# An antibody Fv against an Acidobacteriota TIGR03067 protein

The starting design is an antibody Fv that sits on its target, a TIGR03067 domain-containing protein from an Acidobacteriota bacterium, mainly through its heavy-chain loops.

Target: MRMKLPALVISLLLLNAALPEAQGEDHLQTLQGEWTVAAAEQRGQPFDAIVGGVLTITGDRFALLTATGNEFQGQIRIDATQSPAHLDFVHDDGVLWEAIYVAQADFFRLNYVEADAGTPRPTMFATTADTPGTVIVLQR

Starting design: VH: EVQLVQSGAEVKKPGSSVKVSCKASGYTSSVGKIHWVRQAPGQGLEWIGEIASYNGETKYNQKFKDRATLTVDKSTSTAYMELSSLRSEDTAVYYCARLGRTLLTNVLDVWGQGTLVTVSS VL: DIQMTQSPSSVSASVGDRVTITCKASQSIGSILAWYQQKPGKSPKLLIYKTQSLPSGVPSRFSDSGSGTDFTLTISSLQPEDFATYFCQQSKKLPFTFGGGTKVEIK

Co-folded model of the target and the binder:
């Protein structure tokens, strides 16, 4: 009958209470820094022209410099309660990209669409000839 | 689906002004920038200027800067191009187009149907 | 201003022919160029804006190539619906400038 209940209960409570917040903070923290575009796909085809572009995330802000020199900047929003997790790019000019993503310390994959009427967020990390997604694989 | 719908054809006398409207619909975010381009009969395309729909900031082709005025009404999602001191050589179809920002370059990806402006005495 | 010189001004070709349209910029624009198709009485339509390797809603018979100052649009096997005027456009620097157009006529 000797249970170490106080230590076990404290550990379980801290684990349960921290999981949603820690997961969200872990996802945002995982994205921090500089990422290089390693591969991309549109309409079921390779999109090699943007390979070598750079996405930088600092806090909740992003900056993307494509391989052709085009620039994008704004804020990101993450909803890690979704599966796959949601990632929004809220551009400073008011454009919204709605994405799903998965990321690890050195790997970051997303699929996004530009939001407009009738264009839903992607649900998988693939494109076809008929779908309006852009899959981007980043690494560092 | 994003659409741009322009006001109807106009006939104007030399020395007058015209104001063409361009209403945006079918989007869930800012339309971004609207560009204005004209095409004289049987001729190529000529860029007039751009307006940022979110803050009203404008840039003009130097050729038109003294006569063209671009404005936006955010509440109606409508952009306007006004051209003053009209001459016969201003007879053209006037287009509005959305600036689509792609990962490679910026393109005019959605065009209005065009507005014929005829300047004759 | 960046001048865009487009040639030929017109071409008459048969269904199945290969058609090549060229566009030359007065200074380097990198790869920052787009092609538009305009059918009679209609507004221009964005056709293609990448120099190879980009998927689009454009039929596979259309391709573009080039960088710097020299650019090419190719229709590999002309179809009846390709009767139109084609324009190149640079978007590197304001004012945006267009080529003079190439009218493609199908016999």
């Amino acid at each position: 009958m000797r249970m170490k209940l106080p230590a076990l209960v404290i550990s379980l409570l801290l684990l349960n209470a921290a999981l949603p917040e820690a997961q969200g903070e872990d996802h945002l923290q995982t994205l921090q820094g500089e990422w290089t575009v390693a591969a991309a796909e549109q309409r079921g085809q390779p999109f090699d022209a943007i390979v070598g572009g750079v996405l930088t995330i600092t806090g909740d802000r992003f900056a993307l410099l494509t391989a052709t020199g085009n620039e994008f900047q704004g804020q990101i929003r993450i909803d890690a309660t979704q599966s796959p997790a949601h990632l929004d790019f809220v551009h400073d000019d008011g454009v919204l990209w709605e994405a799903i993503y998965v990321a690890q310390a050195d790997f970051f994959r997303l699929n996004y669409v530009e939001a407009d009427a009738g264009t839903p967020r992607p649900t998988m990390f693939a494109t076809t000839a008929d779908t309006p997604g852009t899959v981007i694989v980043l690494q560092r | 689906e994003v659409q741009l719908v322009q006001s109807g054809a106009e006939v104007k006398k030399p020395g007058s002004s015209v104001k063409v409207s361009c209403k945006a619909s079918g989007y869930t975010s800012s339309v971004g920038k609207i560009h204005w381009v004209r095409q004289a009969p049987g001729q190529g395309l000529e860029w007039i200027g751009e307006i940022a729909s979110y803050n009203g900031e404008t840039k003009y082709n130097q050729k038109f800067k003294d006569r063209a005025t671009l404005t936006v009404d955010k509440s109606t999602s409508t952009a306007y191009m006004e051209l003053s001191s009209l001459r016969s050589e201003d007879t053209a179809v006037y287009y509005c187009a959305r600036l689509g920002r792609t990962l490679l370059t910026n393109v005019l990806d959605v065009w209005g149907q065009g507005t014929l402006v005829t300047v004759s005495s | 201003d960046i001048q865009m010189t487009q040639s030929p001004s017109s071409v008459s070709a048969s269904v199945g022919d290969r058609v090549t349209i060229t566009c030359k910029a007065s200074q380097s624009i990198g790869s920052i160029l787009a092609w538009y198709q305009q059918k009679p009485g209609k507004s221009p339509k964005l056709l293609i804006y990448k120099t190879q390797s980009l998927p689009s809603g454009v039929p596979s018979r259309f391709s573009d190539s080039g960088s710097g100052t020299d650019f090419t649009l190719t229709i590999s096997s002309l179809q009846p619906e390709d009767f139109a005027t084609y324009f190149c456009q640079q978007s590197k620097k304001l004012p945006f400038t267009f080529g003079g157009g190439t009218k493609v006529e199908i016999k």

Numbering is sequential along each chain. In CDR-H3, heavy-chain L103 and L104 lie on a largely hydrophobic patch around target F47, while their neighbours hydrogen-bond to target N70 and E71. CDR-H1 reaches target G94 and A115 to A117, and CDR-H2 meets target D93. All structures and effects on binding described here come from computation, with nothing measured experimentally.

## CDR-H1, CDR-H2 and the light-chain loops

What happens with heavy-chain S30→M and light-chain L54→M? The serine rests against target G94, and the leucine has no lasting target contact.

Prediction: A large loss, with no reliable placement of the antibody. Methionine may crowd the target near G94, but neither swap is tested alone.

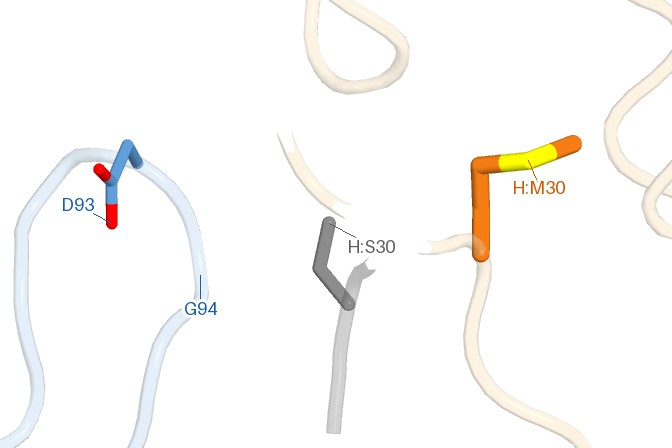
Heavy-chain S30→M, overlaid on the earlier pose near target D93 and G94, with the old side chain gray, the new one orange and target residues blue. In every panel, a dashed line is a polar contact in that particular model; some don't hold up in repeat predictions, and the text doesn't count them.

How does a candidate with heavy-chain Y54→T, light-chain L33→F and light-chain P55→A fare? Only the tyrosine has a steady partner, target D93.

Prediction: The modelled interface improves, and all three swaps enter the running best. The threonine only grazes target D92 to G94, and neither light-chain position gains a steady contact. Heavy-chain R101 and T105 gain hydrogen bonds to target N70, although no single swap can take the credit.

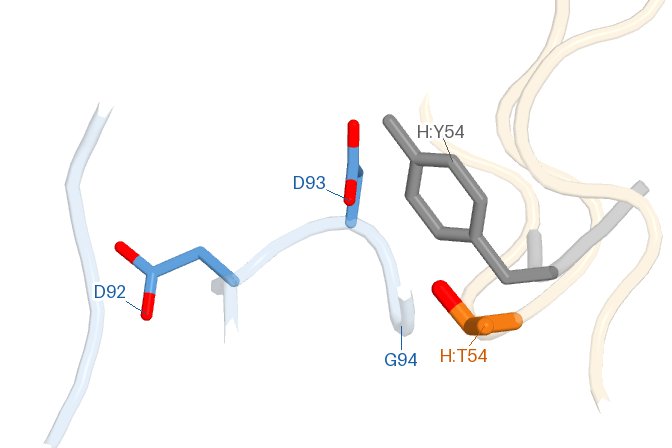
Heavy-chain Y54→T beside target D92, D93 and G94.

What about heavy-chain G32→K with heavy-chain T54→Y? The glycine brushes target D93, and the threonine skims target D92 to G94.

Prediction: The pair is predicted to be very harmful, leaving no dependable pose. Both swaps add bulk near the same target loop, which may be the difficulty.

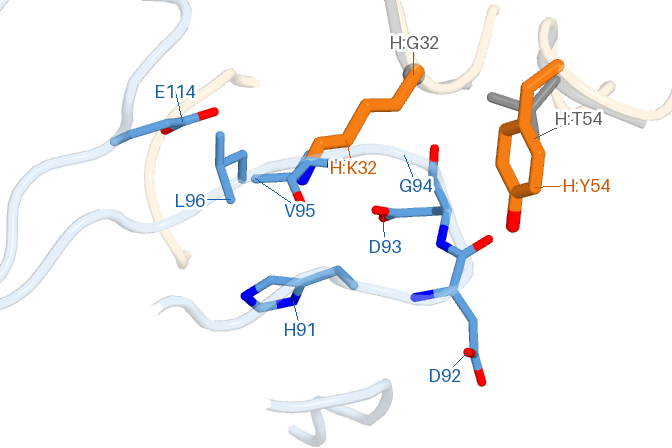
Heavy-chain G32→K and T54→Y, overlaid on the earlier pose near target H91 to L96 and E114.

What does heavy-chain G32→K do alone, replacing the glycine beside target D93?

Prediction: The modelled interaction gets much weaker, and the binding mode is uncertain. The loops as arranged here may lack room for lysine.

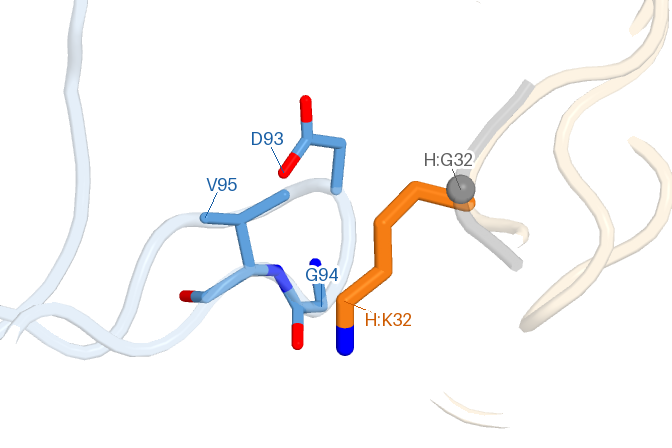
Heavy-chain G32→K, overlaid on the earlier pose near target D93, G94 and V95.

And heavy-chain T54→Y alone, where threonine lightly touches target D92 to G94?

Prediction: A large loss, with no settled pose. Tyrosine sits here in the starting design, so its fit seems to depend on the rest of the Fv, which now carries two light-chain swaps.

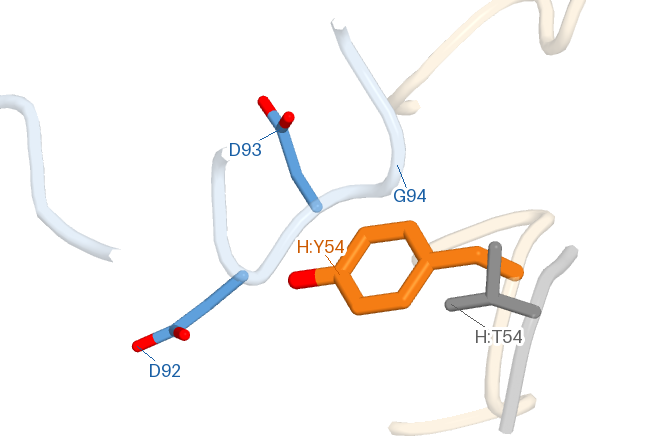
Heavy-chain T54→Y beside target D92, D93 and G94.

## CDR-H3 and its neighbouring loops

What follows from heavy-chain L103→T? The leucine nestles among target F47, I50, T66, F72, W97 and Y112, and its backbone hydrogen-bonds to target T66 and T68.

Prediction: The modelled interface deteriorates sharply, and no convincing complex forms. Threonine is probably too short and polar to fill this aromatic pocket.

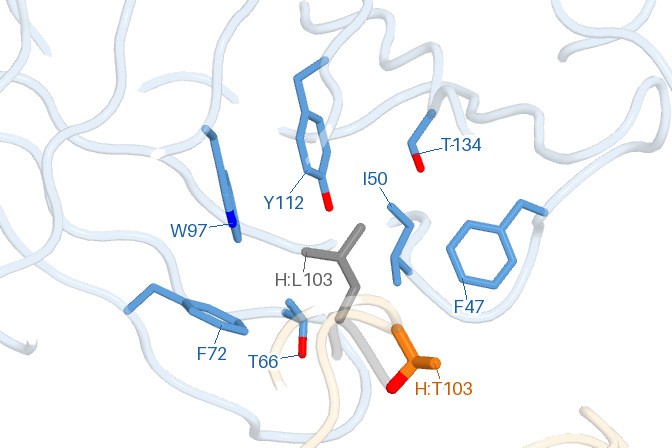
Heavy-chain L103→T, overlaid on the earlier pose among target F47, I50, F72, W97 and Y112.

How do heavy-chain S29→H and light-chain S53→F fare together? The first serine just reaches target D116, while the second has no steady partner.

Prediction: A large loss, with the antibody's position unresolved. Either ring might disturb its loop, but the sparse contacts do not explain the result.

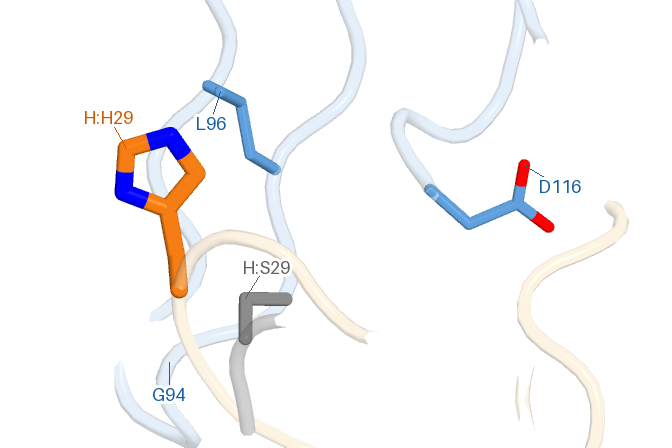
Heavy-chain S29→H near target G94, L96 and D116.

What is the effect of heavy-chain R101→V? The arginine lies against target F72 and hydrogen-bonds to target N70 and the E71 backbone.

Prediction: The swap is expected to be very harmful and yields no trustworthy pose. Valine likely lacks both the reach and the hydrogen-bond donors needed here.

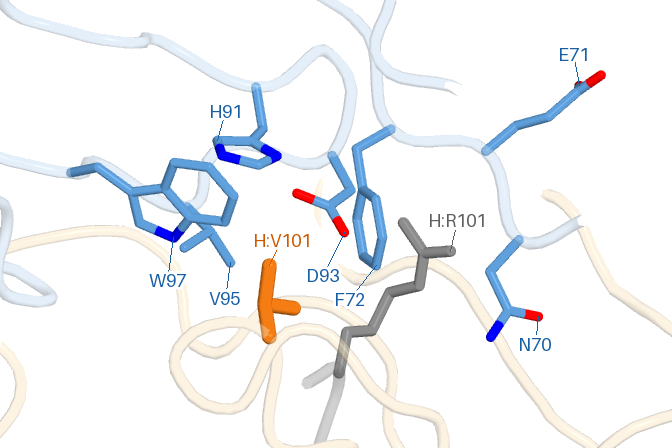
Heavy-chain R101→V near target N70, E71, F72 and D93.

What about heavy-chain L104→M? This leucine touches target F47, and its backbone hydrogen-bonds to target T68.

Prediction: The modelled interaction becomes far weaker, with no clear docking arrangement. Since methionine is also hydrophobic, leucine's branched shape may be what matters.

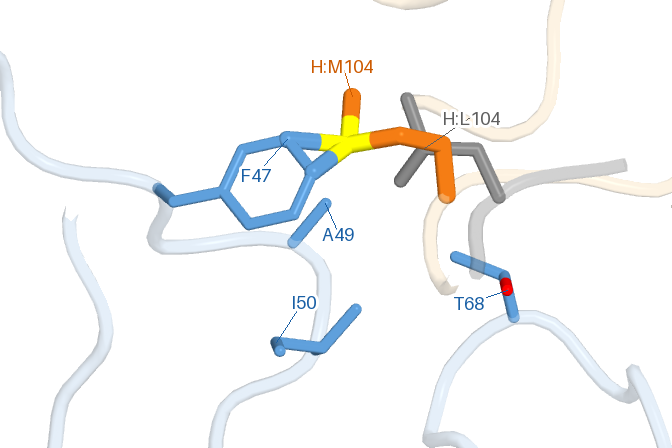
Heavy-chain L104→M near target F47, A49, I50 and T68.

What comes of heavy-chain R101→Q with light-chain L54→I? The arginine engages target N70, E71 and F72, whereas the leucine has no regular contact.

Prediction: A large loss, without a reliable pose. Alongside the valine result, this suggests that arginine's length or charge is needed, though the light-chain swap may contribute.

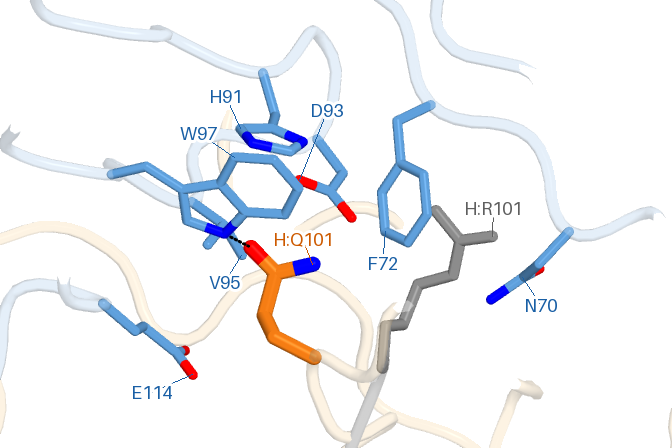
Heavy-chain R101→Q near target N70, F72, D93 and W97.

## The heavy-chain loops around target D93

How does heavy-chain T54→Y fare with heavy-chain G100→T? The old threonine grazes target D92 to G94, and the glycine, in CDR-H3, has no steady target contact.

Prediction: A gain, and both swaps join the running best. The tyrosine lies against target D93 and G94 and hydrogen-bonds to the D93 backbone. Light-chain S31 gains a backbone hydrogen bond with target T68, while heavy-chain S30 leaves target G94. Heavy-chain T100 has no steady target contact, yet the same tyrosine swap fares badly without it, so it may help by shaping the loops.

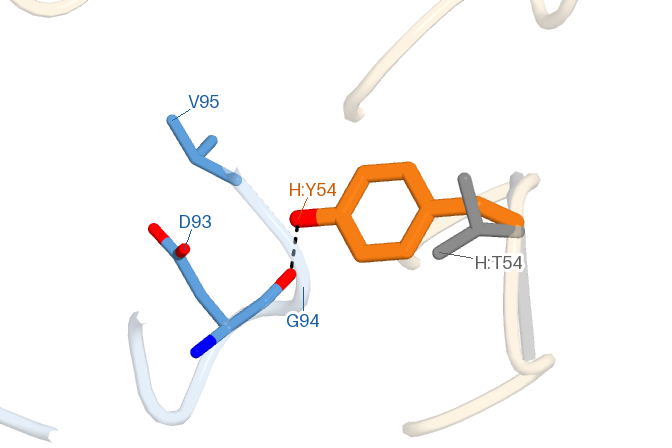
Heavy-chain T54→Y near target D93, G94 and V95, with the earlier binder overlaid on the new pose.

What does heavy-chain G32→K do in this running best, where the glycine has no consistent target contact?

Prediction: The modelled interaction gets stronger, and the lysine is kept. It forms a salt bridge with target E114, although heavy-chain R101 loses its hydrogen bond to target N70. Only heavy-chain T100 separates this candidate from the earlier lysine and tyrosine pairing, so the threonine plausibly supports an arrangement that fits both.

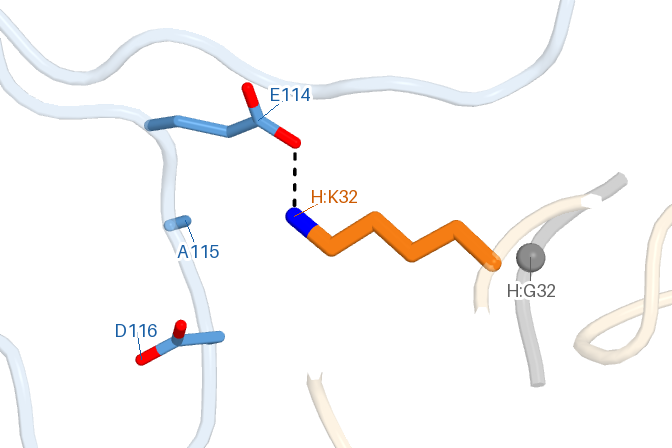
Heavy-chain G32→K near target E114, A115 and D116.

What happens with heavy-chain E57→N, at a CDR-H2 position with no steady target partner?

Prediction: The swap is predicted to be harmless but brings no clear gain, so the running best stands. Asparagine also stays off the target, which probably explains why.

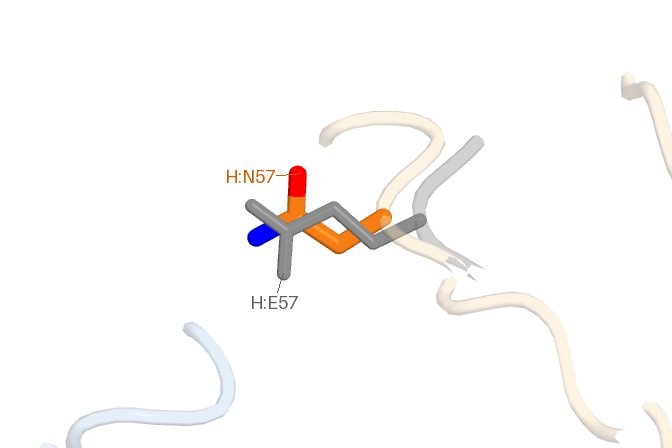
Heavy-chain E57→N, with no target residue close enough to draw.

## The light-chain edge and nearby heavy-chain contacts

What about light-chain I32→F? This CDR-L1 isoleucine lies along target T68, G69 and N70.

Prediction: The modelled interface deteriorates. Phenylalanine touches the same residues, but heavy-chain K32 and K33 lose their respective salt bridges to target E114 and D93. Heavy-chain K32 bonds to the target G94 backbone instead, and heavy-chain Y27 picks up target A115 and D116. The larger ring may shift the whole Fv.

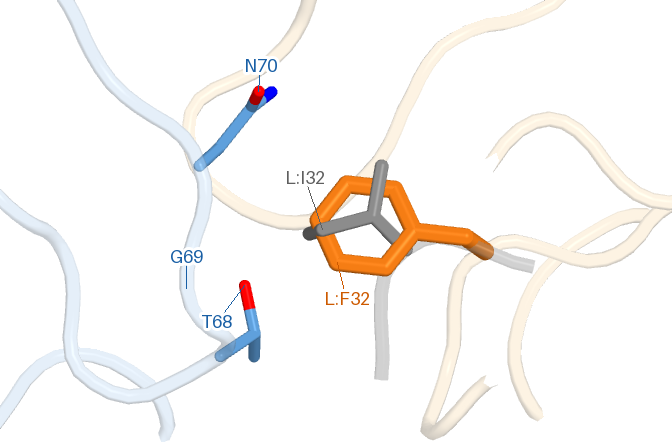
Light-chain I32→F beside target T68, G69 and N70.

How does light-chain A55→P fare, restoring the starting residue where alanine makes no steady target contact?

Prediction: The swap is predicted to be helpful and is carried forward. Proline gains no contact itself, but light-chain Q52 now hydrogen-bonds to the target P46 backbone. Heavy-chain R101 regains target N70, and heavy-chain L104 settles against target T68. Proline's rigidity may steady CDR-L2.

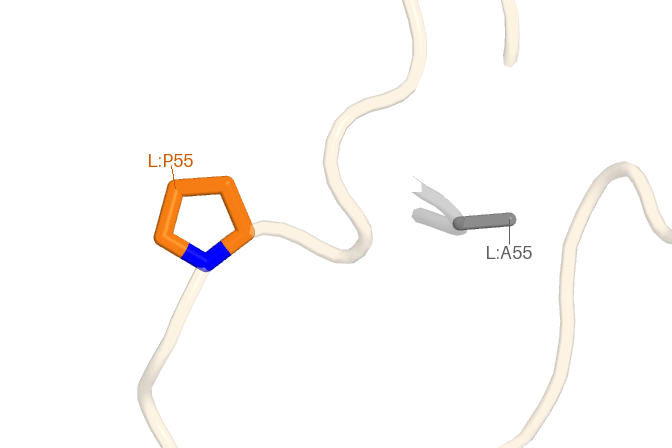
Light-chain A55→P, with the earlier binder overlaid on the new pose and no target residue close enough to draw.

What results from heavy-chain K32→S, heavy-chain N106→D and light-chain S31→N? The lysine pairs with target E114, the asparagine hydrogen-bonds to target N70, and the light-chain serine touches target T68 and bonds to its backbone.

Prediction: A loss, leaving the running best unchanged. The new aspartate and asparagine preserve their positions' contacts, but the salt bridge disappears. Heavy-chain T105 also loses target N70, and light-chain I32 loses target T68. The missing salt bridge is a plausible cause, though the swaps are not separated.

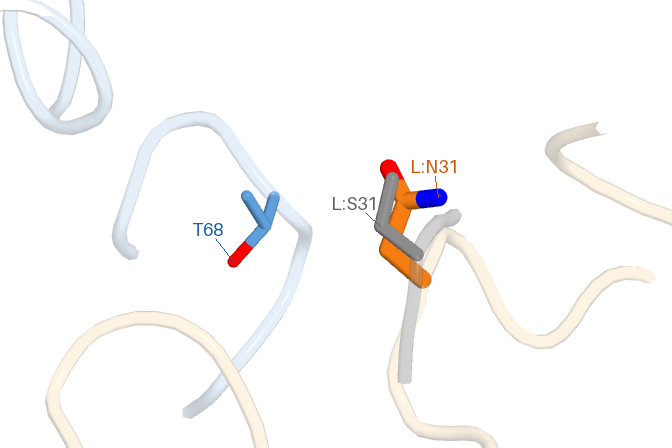
Light-chain S31→N beside target T68.

## The whole interface

The best design overall carries heavy-chain G32→K, heavy-chain G100→T and light-chain L33→F. It shows a large predicted gain over the start, and its interface is modelled with confidence.

Final design: VH: EVQLVQSGAEVKKPGSSVKVSCKASGYTSSVKKIHWVRQAPGQGLEWIGEIASYNGETKYNQKFKDRATLTVDKSTSTAYMELSSLRSEDTAVYYCARLTRTLLTNVLDVWGQGTLVTVSS VL: DIQMTQSPSSVSASVGDRVTITCKASQSIGSIFAWYQQKPGKSPKLLIYKTQSLPSGVPSRFSDSGSGTDFTLTISSLQPEDFATYFCQQSKKLPFTFGGGTKVEIK

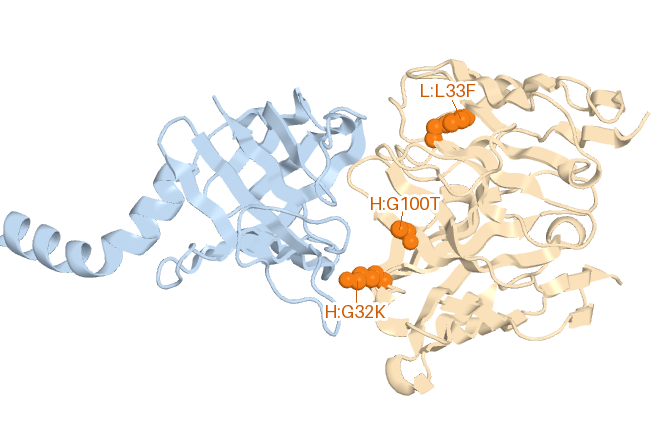
The final complex, with the target pale blue, the binder pale orange and side chains that differ from the start as orange spheres.

The predictions favor a CDR-H3 with leucines at heavy-chain 103 and 104 covering the hydrophobic patch around target F47. Beside them, they favor the long, charged heavy-chain R101 reaching target N70, E71 and F72. Heavy-chain T102, T105 and N106 add hydrogen bonds to target N70.

Around this core, they favor heavy-chain K32 opposite target E114 and heavy-chain Y54 against target D93 and G94, with heavy-chain T100 accompanying them. They also prefer isoleucine to phenylalanine at light-chain 32, and proline to alanine at light-chain 55. The separate contribution of light-chain F33 is unknown.

The predictions argue against a small polar residue at heavy-chain 103, methionine at heavy-chain 104, shortening heavy-chain R101, and introducing heavy-chain K32 while heavy-chain 100 is still glycine.